The binder covers a patch of strands and loops on the PhiE125 gp8 family phage protein, a surface where arginines lie among aromatic and aliphatic side chains. The binder is a nanobody, with recognition loops called CDR1, CDR2 and CDR3. All structures and binding outcomes here are computed predictions, not measurements.

Target sequence: MTMFLVTPPALEPVTIADARAFLRISTESEDDILGRLITTARELVEAETGLALIDQTWRLRVDRWPRSGRLALFKYPIKAVTGVVAYRPDGAAISFLPDEFALHHDRRPQRLYMAQYPDASTFCGIEVDFIAGFGESGVEVPDTLKQAILTLTAHLYESRAGVNADAVQRSFPPIVNQMVDSWRRISL

Starting nanobody: QVQLVETGGGLVQPGGSLRLSCTASGFTFSDYDMNWVRQAPGKGLEWLSSIDVDSKYITYADSVKGRFTISRDNAKNTLYLQMNSLQPDDTAVYFCARLNERVVGDEYDYWGQGTQVTVSS

Each candidate mutates the running best, initially the starting nanobody. Mutated residues always belong to the binder, and the partners they contact belong to the target.

The first candidate, D52T, changes a CDR2 aspartate that rests against the target's Tyr113. Predicted binding after this mutation is reduced. Thr52 lies against Arg70 and His104 instead, and the binder's Asp33 loses its hydrogen bond to Tyr113, suggesting that the change unsettles a neighbor.

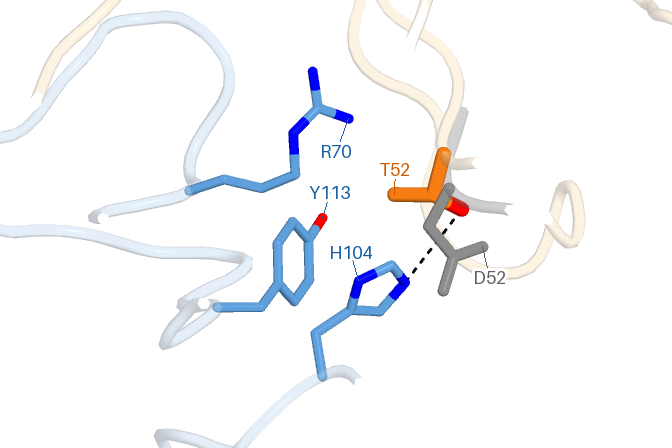
D52T is shown with the old side chain in gray, the new one in orange, and the target's Arg70, His104 and Tyr113 in blue. These views use one predicted model apiece and draw its polar contacts as dashes; the discussion ignores those that don't recur across predictions.

D33E lengthens the CDR1 aspartate that forms a salt bridge with Arg70 and a hydrogen bond with Tyr113. Given this mutation, the model expects diminished binding. The complex cannot be placed reliably. Since the charge is conserved, the extra reach may be the problem.

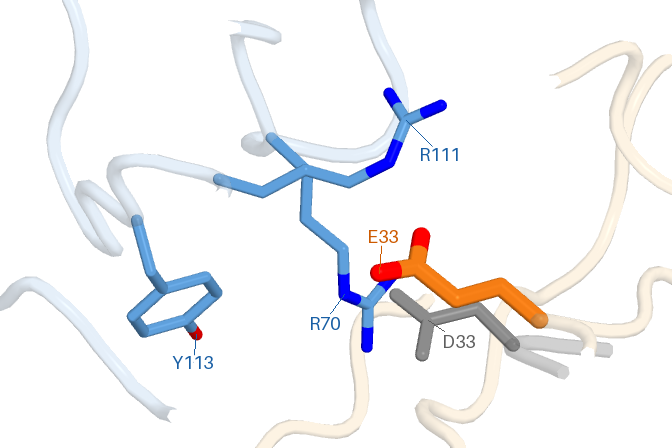
D33E is shown with the target's Arg70, Arg111 and Tyr113.

Y57F/V103T alters Tyr57 in CDR2, which leans on Tyr113 and makes a backbone hydrogen bond to Arg70, and Val103 in CDR3, which grazes Ala72, Phe74 and Arg111. The pair leaves the nanobody a stronger predicted binder and becomes the running best. Phe57 keeps the old contacts and adds packing against Gly69, Arg70, Met114 and Ala115, while Thr103 stays peripheral. Losing the hydroxyl may let the ring settle more closely, although neither mutation is tested alone.

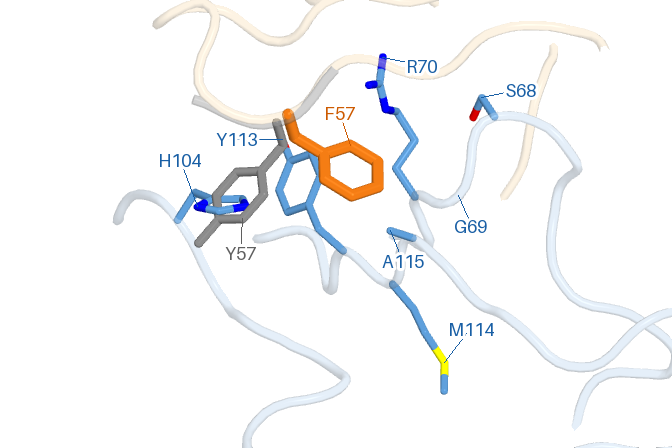
Y57F is shown with the target's Gly69, Arg70, Tyr113, Met114 and Ala115.

D54S removes a CDR2 carboxylate that only brushes Arg107. Computed affinity, with the running best as reference, decreases. Ser54 finds no lasting partner, and the binder's Phe57 trades Gly69, Met114 and Ala115 for Ala102. The aspartate may contribute through longer-range attraction or by shaping the loop.

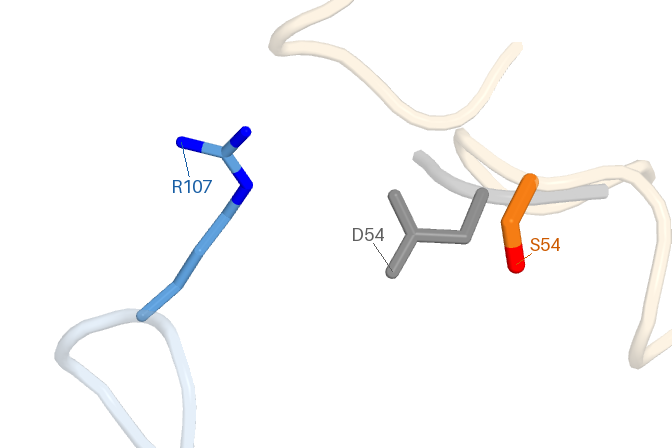
D54S is shown with the target's Arg107.

F57Y/L99D/V104P restores the hydroxyl on the ring beside Tyr113 and changes CDR3, where Leu99 rests on Arg111 and Val104 nestles against Met1, Leu71 and Phe74 while pairing its backbone with Ala72. Modeled binding is greatly reduced. The pose shifts: Tyr57 hydrogen-bonds to His104 and Asp99 forms a salt bridge with Arg111, but Pro104 loses Leu71 and Ala72. Proline has no amide hydrogen to donate, which makes it a plausible contributor to the loss.

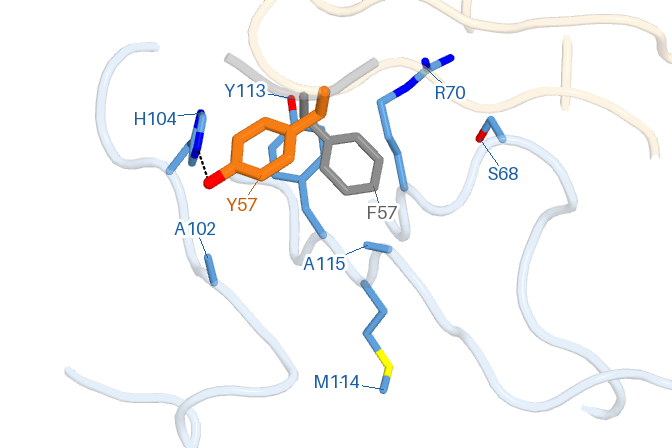
F57Y is shown with the target's Arg70, His104 and Tyr113.

D54L/E101L/D106N neutralizes Asp54, near Arg107, and the CDR3 acids Glu101, which touches Pro109, and Asp106, which hydrogen-bonds to the target loop at Arg67 and Ser68. The model expects sharply diminished binding. No dependable pose emerges, but stripping negative charge probably suits this arginine-rich surface poorly.

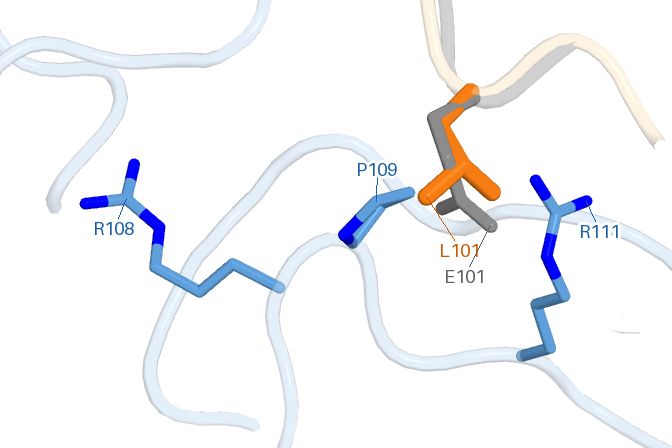
E101L is laid onto the earlier design's pose beside the target's Arg108, Pro109 and Arg111.

L99H/N100Y/D106P changes Leu99, which lies on Arg111, Asn100, which skims it, and Asp106, which grips the target's Pro66 to Ser68 loop. The result is a far weaker predicted binder. Its placement is uncertain, though proline could not reproduce the carboxylate's hydrogen bonds, and the new rings may crowd the interface.

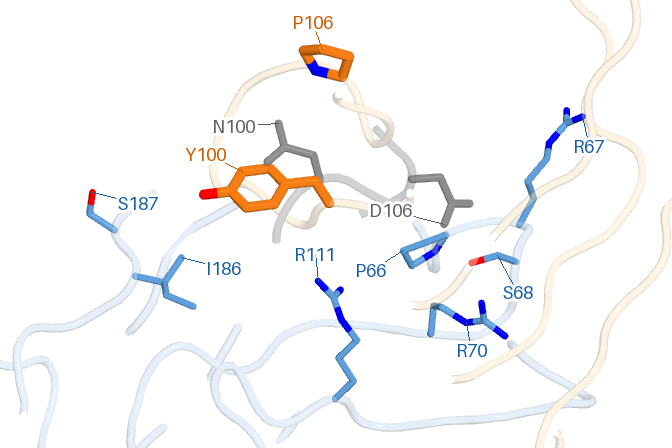
D106P and N100Y are laid onto the earlier design's pose with the target's Pro66, Arg67, Ser68 and Arg111.

D52A/S55G trims CDR2 at Asp52, against Tyr113, and at Ser55, which has no stable target contact. Predicted affinity decreases. Ala52 still reaches Tyr113 and Gly55 remains unengaged, but the binder's Phe57 loses its backbone hydrogen bond to Arg70, perhaps because the loop sits differently.

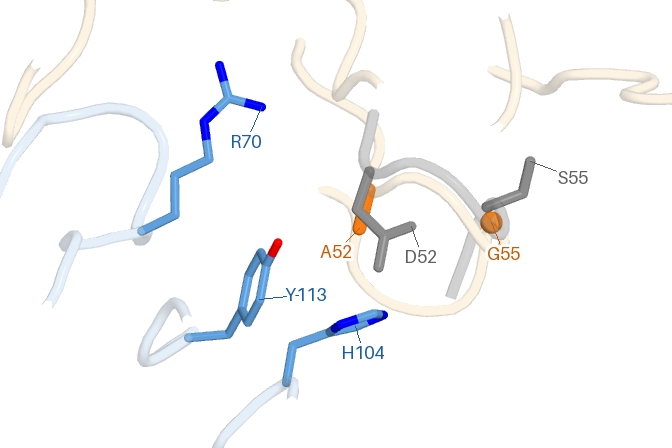
D52A and S55G are shown with the target's Arg70, His104 and Tyr113.

L99E puts an acid in place of the leucine resting on Arg111. Predicted binding is about unchanged, and the running best stays. Glu99 forms salt bridges with Arg70 and Arg111, while the binder's Asp106 loses part of its hold on Ser68. That loss, or the cost of taking a charge out of water, may cancel the gain.

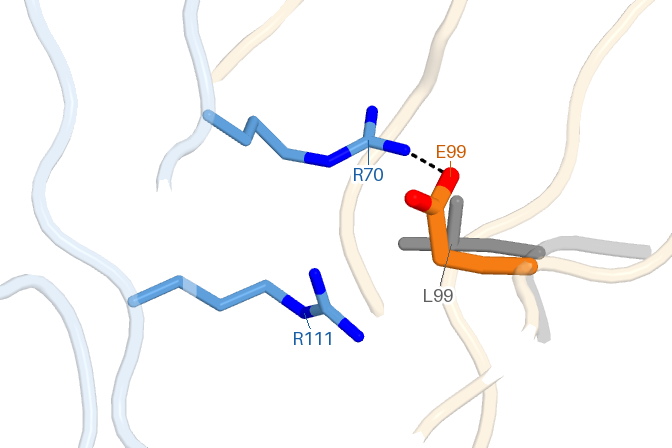
L99E is shown with the target's Arg70 and Arg111.

M34Y/E101F/G105F places aromatic rings at Met34 in CDR1, which has no regular target partner, Glu101, against Pro109, and Gly105 in CDR3, which just reaches Pro66. The model expects greatly diminished binding. Without a trustworthy pose, contacts cannot explain the result, though added bulk and lost charge are both possible causes.

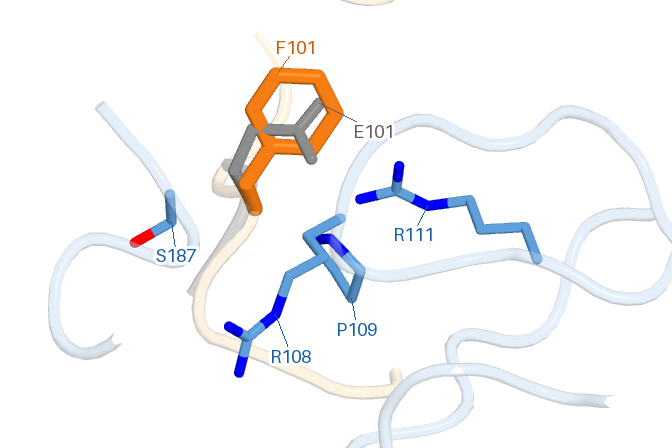
E101F is shown with the target's Arg108, Pro109, Arg111 and Ser187.

F57R/T103Q replaces the ring packed against Arg70, Tyr113 and their neighbors, along with the threonine grazing Ala72, Phe74 and Arg111. This leaves a much weaker binder in the prediction, with no well-defined complex. Arg57 would bring positive charge close to the target's Arg70, so repulsion may contribute.

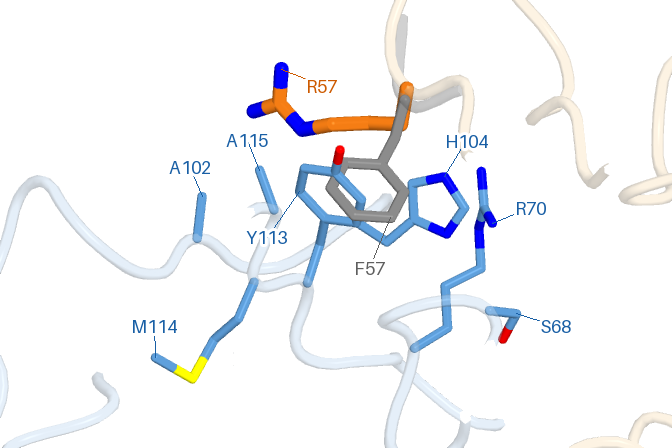
F57R is shown with the target's Arg70, His104 and Tyr113.

S50Y/L99Y enlarges Ser50 in CDR2, lightly touching Ser68 and Arg70, and Leu99, against Arg111. Computed affinity falls steeply. The model settles on no clear arrangement, possibly because the space around these arginines is too tight for tyrosines.

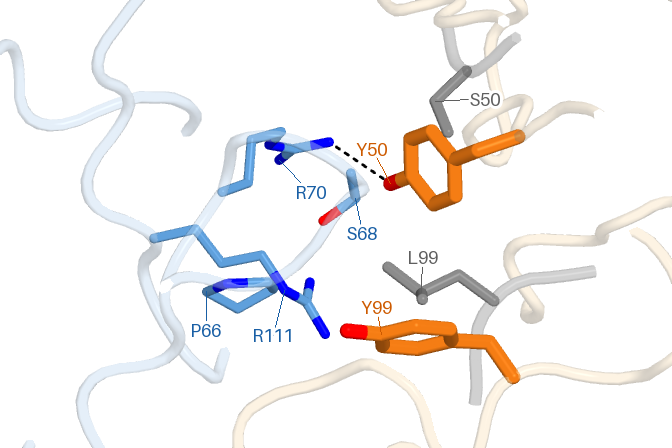
S50Y and L99Y are shown with the target's Pro66, Ser68, Arg70 and Arg111.

D52A, now alone, shortens the aspartate beside Tyr113. Predicted binding is reduced. Ala52 only skims His104 and Tyr113, and the binder's Phe57 again loses its backbone bond to Arg70. S55G is therefore not needed to explain the earlier decline.

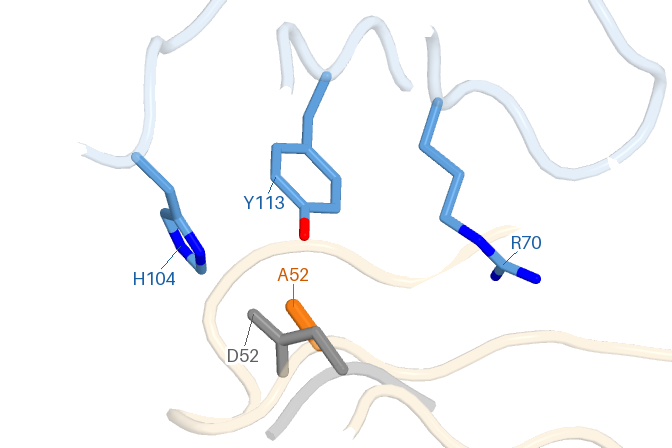
D52A is shown with the target's Arg70, His104 and Tyr113.

F57M/G105Y swaps the ring on Arg70 and Tyr113 for a flexible chain and adds a ring at the glycine near Pro66. The model expects diminished binding. Met57 contacts Ala102, His104 and Tyr113, and Tyr105 reaches Val62 and Arg64, but the binder's Asp106 loses its packing against Pro66 and Ser68. The new contacts apparently do not repay those given up.

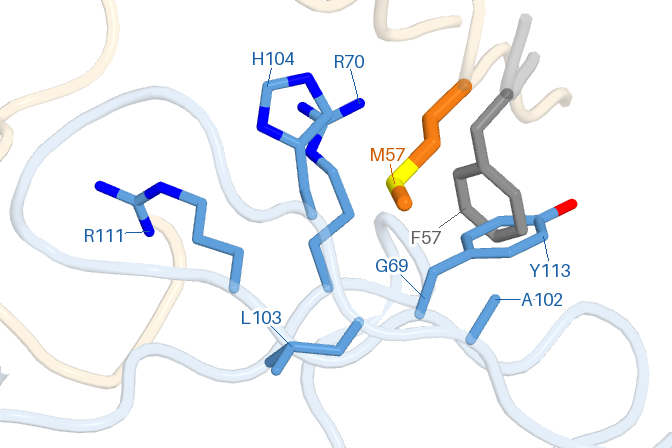
F57M is shown with the target's Arg70, Ala102, His104 and Tyr113.

D52T/T59I changes Asp52, on Tyr113, and Thr59 in CDR2, which touches Ser68 and hydrogen-bonds to its backbone. The pair makes a far weaker predicted binder, with no reliable pose. D52T alone costs less, so removing the Thr59 hydroxyl probably adds to the damage.

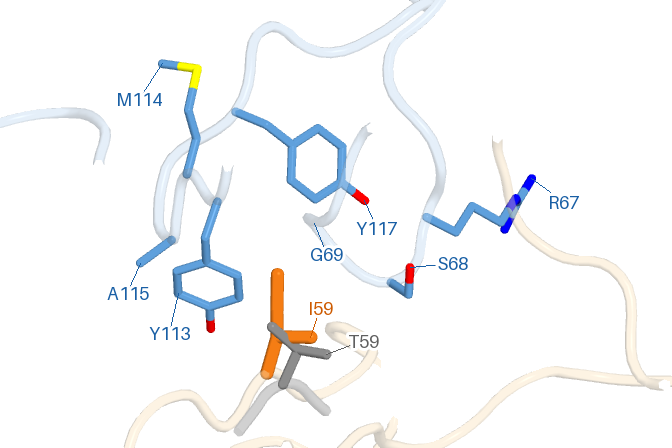
T59I is shown with the target's Arg67, Ser68, Gly69 and Tyr113.

D54Q/R102S alters Asp54, near Arg107, and Arg102 in CDR3, which brushes Phe74 and the target's tail from Ile186 to Leu188. Modeled affinity decreases. Gln54 has no persistent contact and Ser102 stays marginal, while the binder's Asp31 and Glu101 gain interactions with Arg107. The contacts do not readily explain the decline, though it echoes D54S.

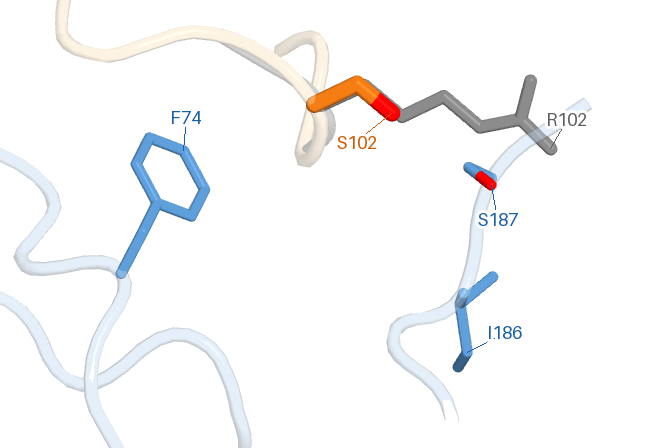
R102S is shown with the target's Phe74, Ile186 and Ser187.

D52A/V53D/L99E changes Asp52, on Tyr113, its CDR2 neighbor Val53, against His105 and Arg107, and Leu99, on Arg111. Predicted binding is improved, and all three mutations enter the running best. Asp53 forms a salt bridge with Arg107 and a hydrogen bond with His105, Ala52 meets Arg70, and Glu99 only grazes Arg111. The binder's Asp33 also gains a salt bridge with Arg111, and its Asp54 a hydrogen bond with His104. Since D52A alone hurts and L99E alone is neutral, V53D is the likely driver, although it may depend on its companions.

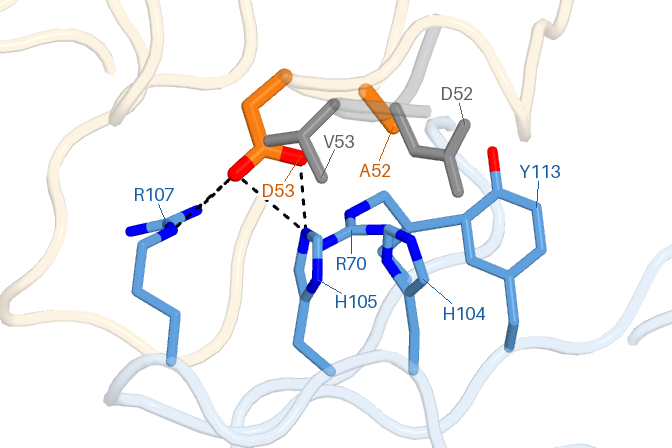
V53D and D52A are shown with the target's Arg70, His104, His105, Arg107 and Tyr113.

G105A adds a methyl group to the CDR3 glycine that scarcely reaches Pro66. Given this mutation, the model expects improved binding, and it is carried forward. Ala105 sits against Leu71 on a target strand, and the binder's Asp53 gains packing against Arg107. The methyl probably fills a small hydrophobic gap and may steady the loop, whereas the much larger rings tried here appear only in combinations that fare worse.

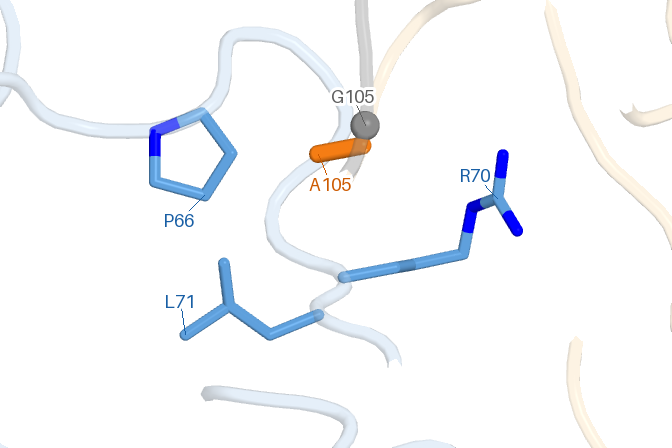
G105A is shown with the target's Pro66, Arg70 and Leu71.

The overall best carries D52A/V53D/Y57F/L99E/V103T/G105A and is predicted to bind far better than the starting nanobody, through a confidently modeled interface.

Final nanobody: QVQLVETGGGLVQPGGSLRLSCTASGFTFSDYDMNWVRQAPGKGLEWLSSIADDSKFITYADSVKGRFTISRDNAKNTLYLQMNSLQPDDTAVYFCARENERTVADEYDYWGQGTQVTVSS

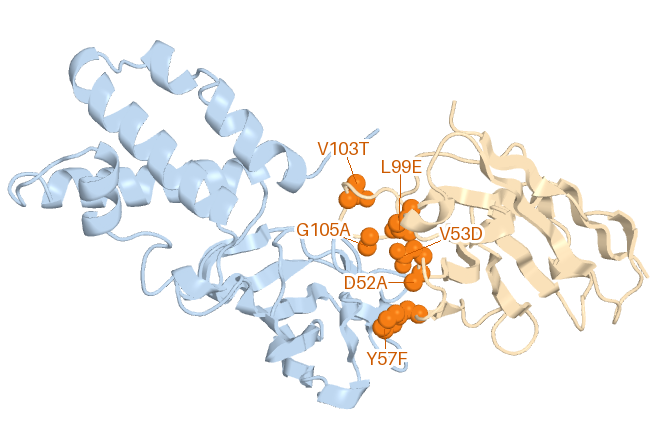
The whole final complex is shown with the target in pale blue, the binder in pale orange, and side chains that differ from the start as orange spheres.

The predictions favor a binder that meets this target's arginines with well-placed acids: Asp33 and Glu99 facing Arg70 and Arg111, and Asp53 and Glu101 facing Arg107. Charge alone is insufficient, since position 33 prefers aspartate to glutamate and Glu99 brings no clear gain by itself. They also favor keeping the binder's Asp54 near His104, and its Thr59 and Asp106 for hydrogen bonds to the target loop around Ser68.

The favored nonpolar contacts come from the binder's Phe57 against Tyr113, its framework Trp47 against Arg67 and Ser68, a small Ala105 against Leu71, and Val104 against Met1, Leu71 and Phe74, with its backbone free to pair with Ala72. The predictions discourage replacing Asp52 in isolation. On the less direct evidence of combined mutations, they also discourage prolines at binder positions 104 and 106, positive charge at 57, and bulky rings at 50, 99, 101 and 105.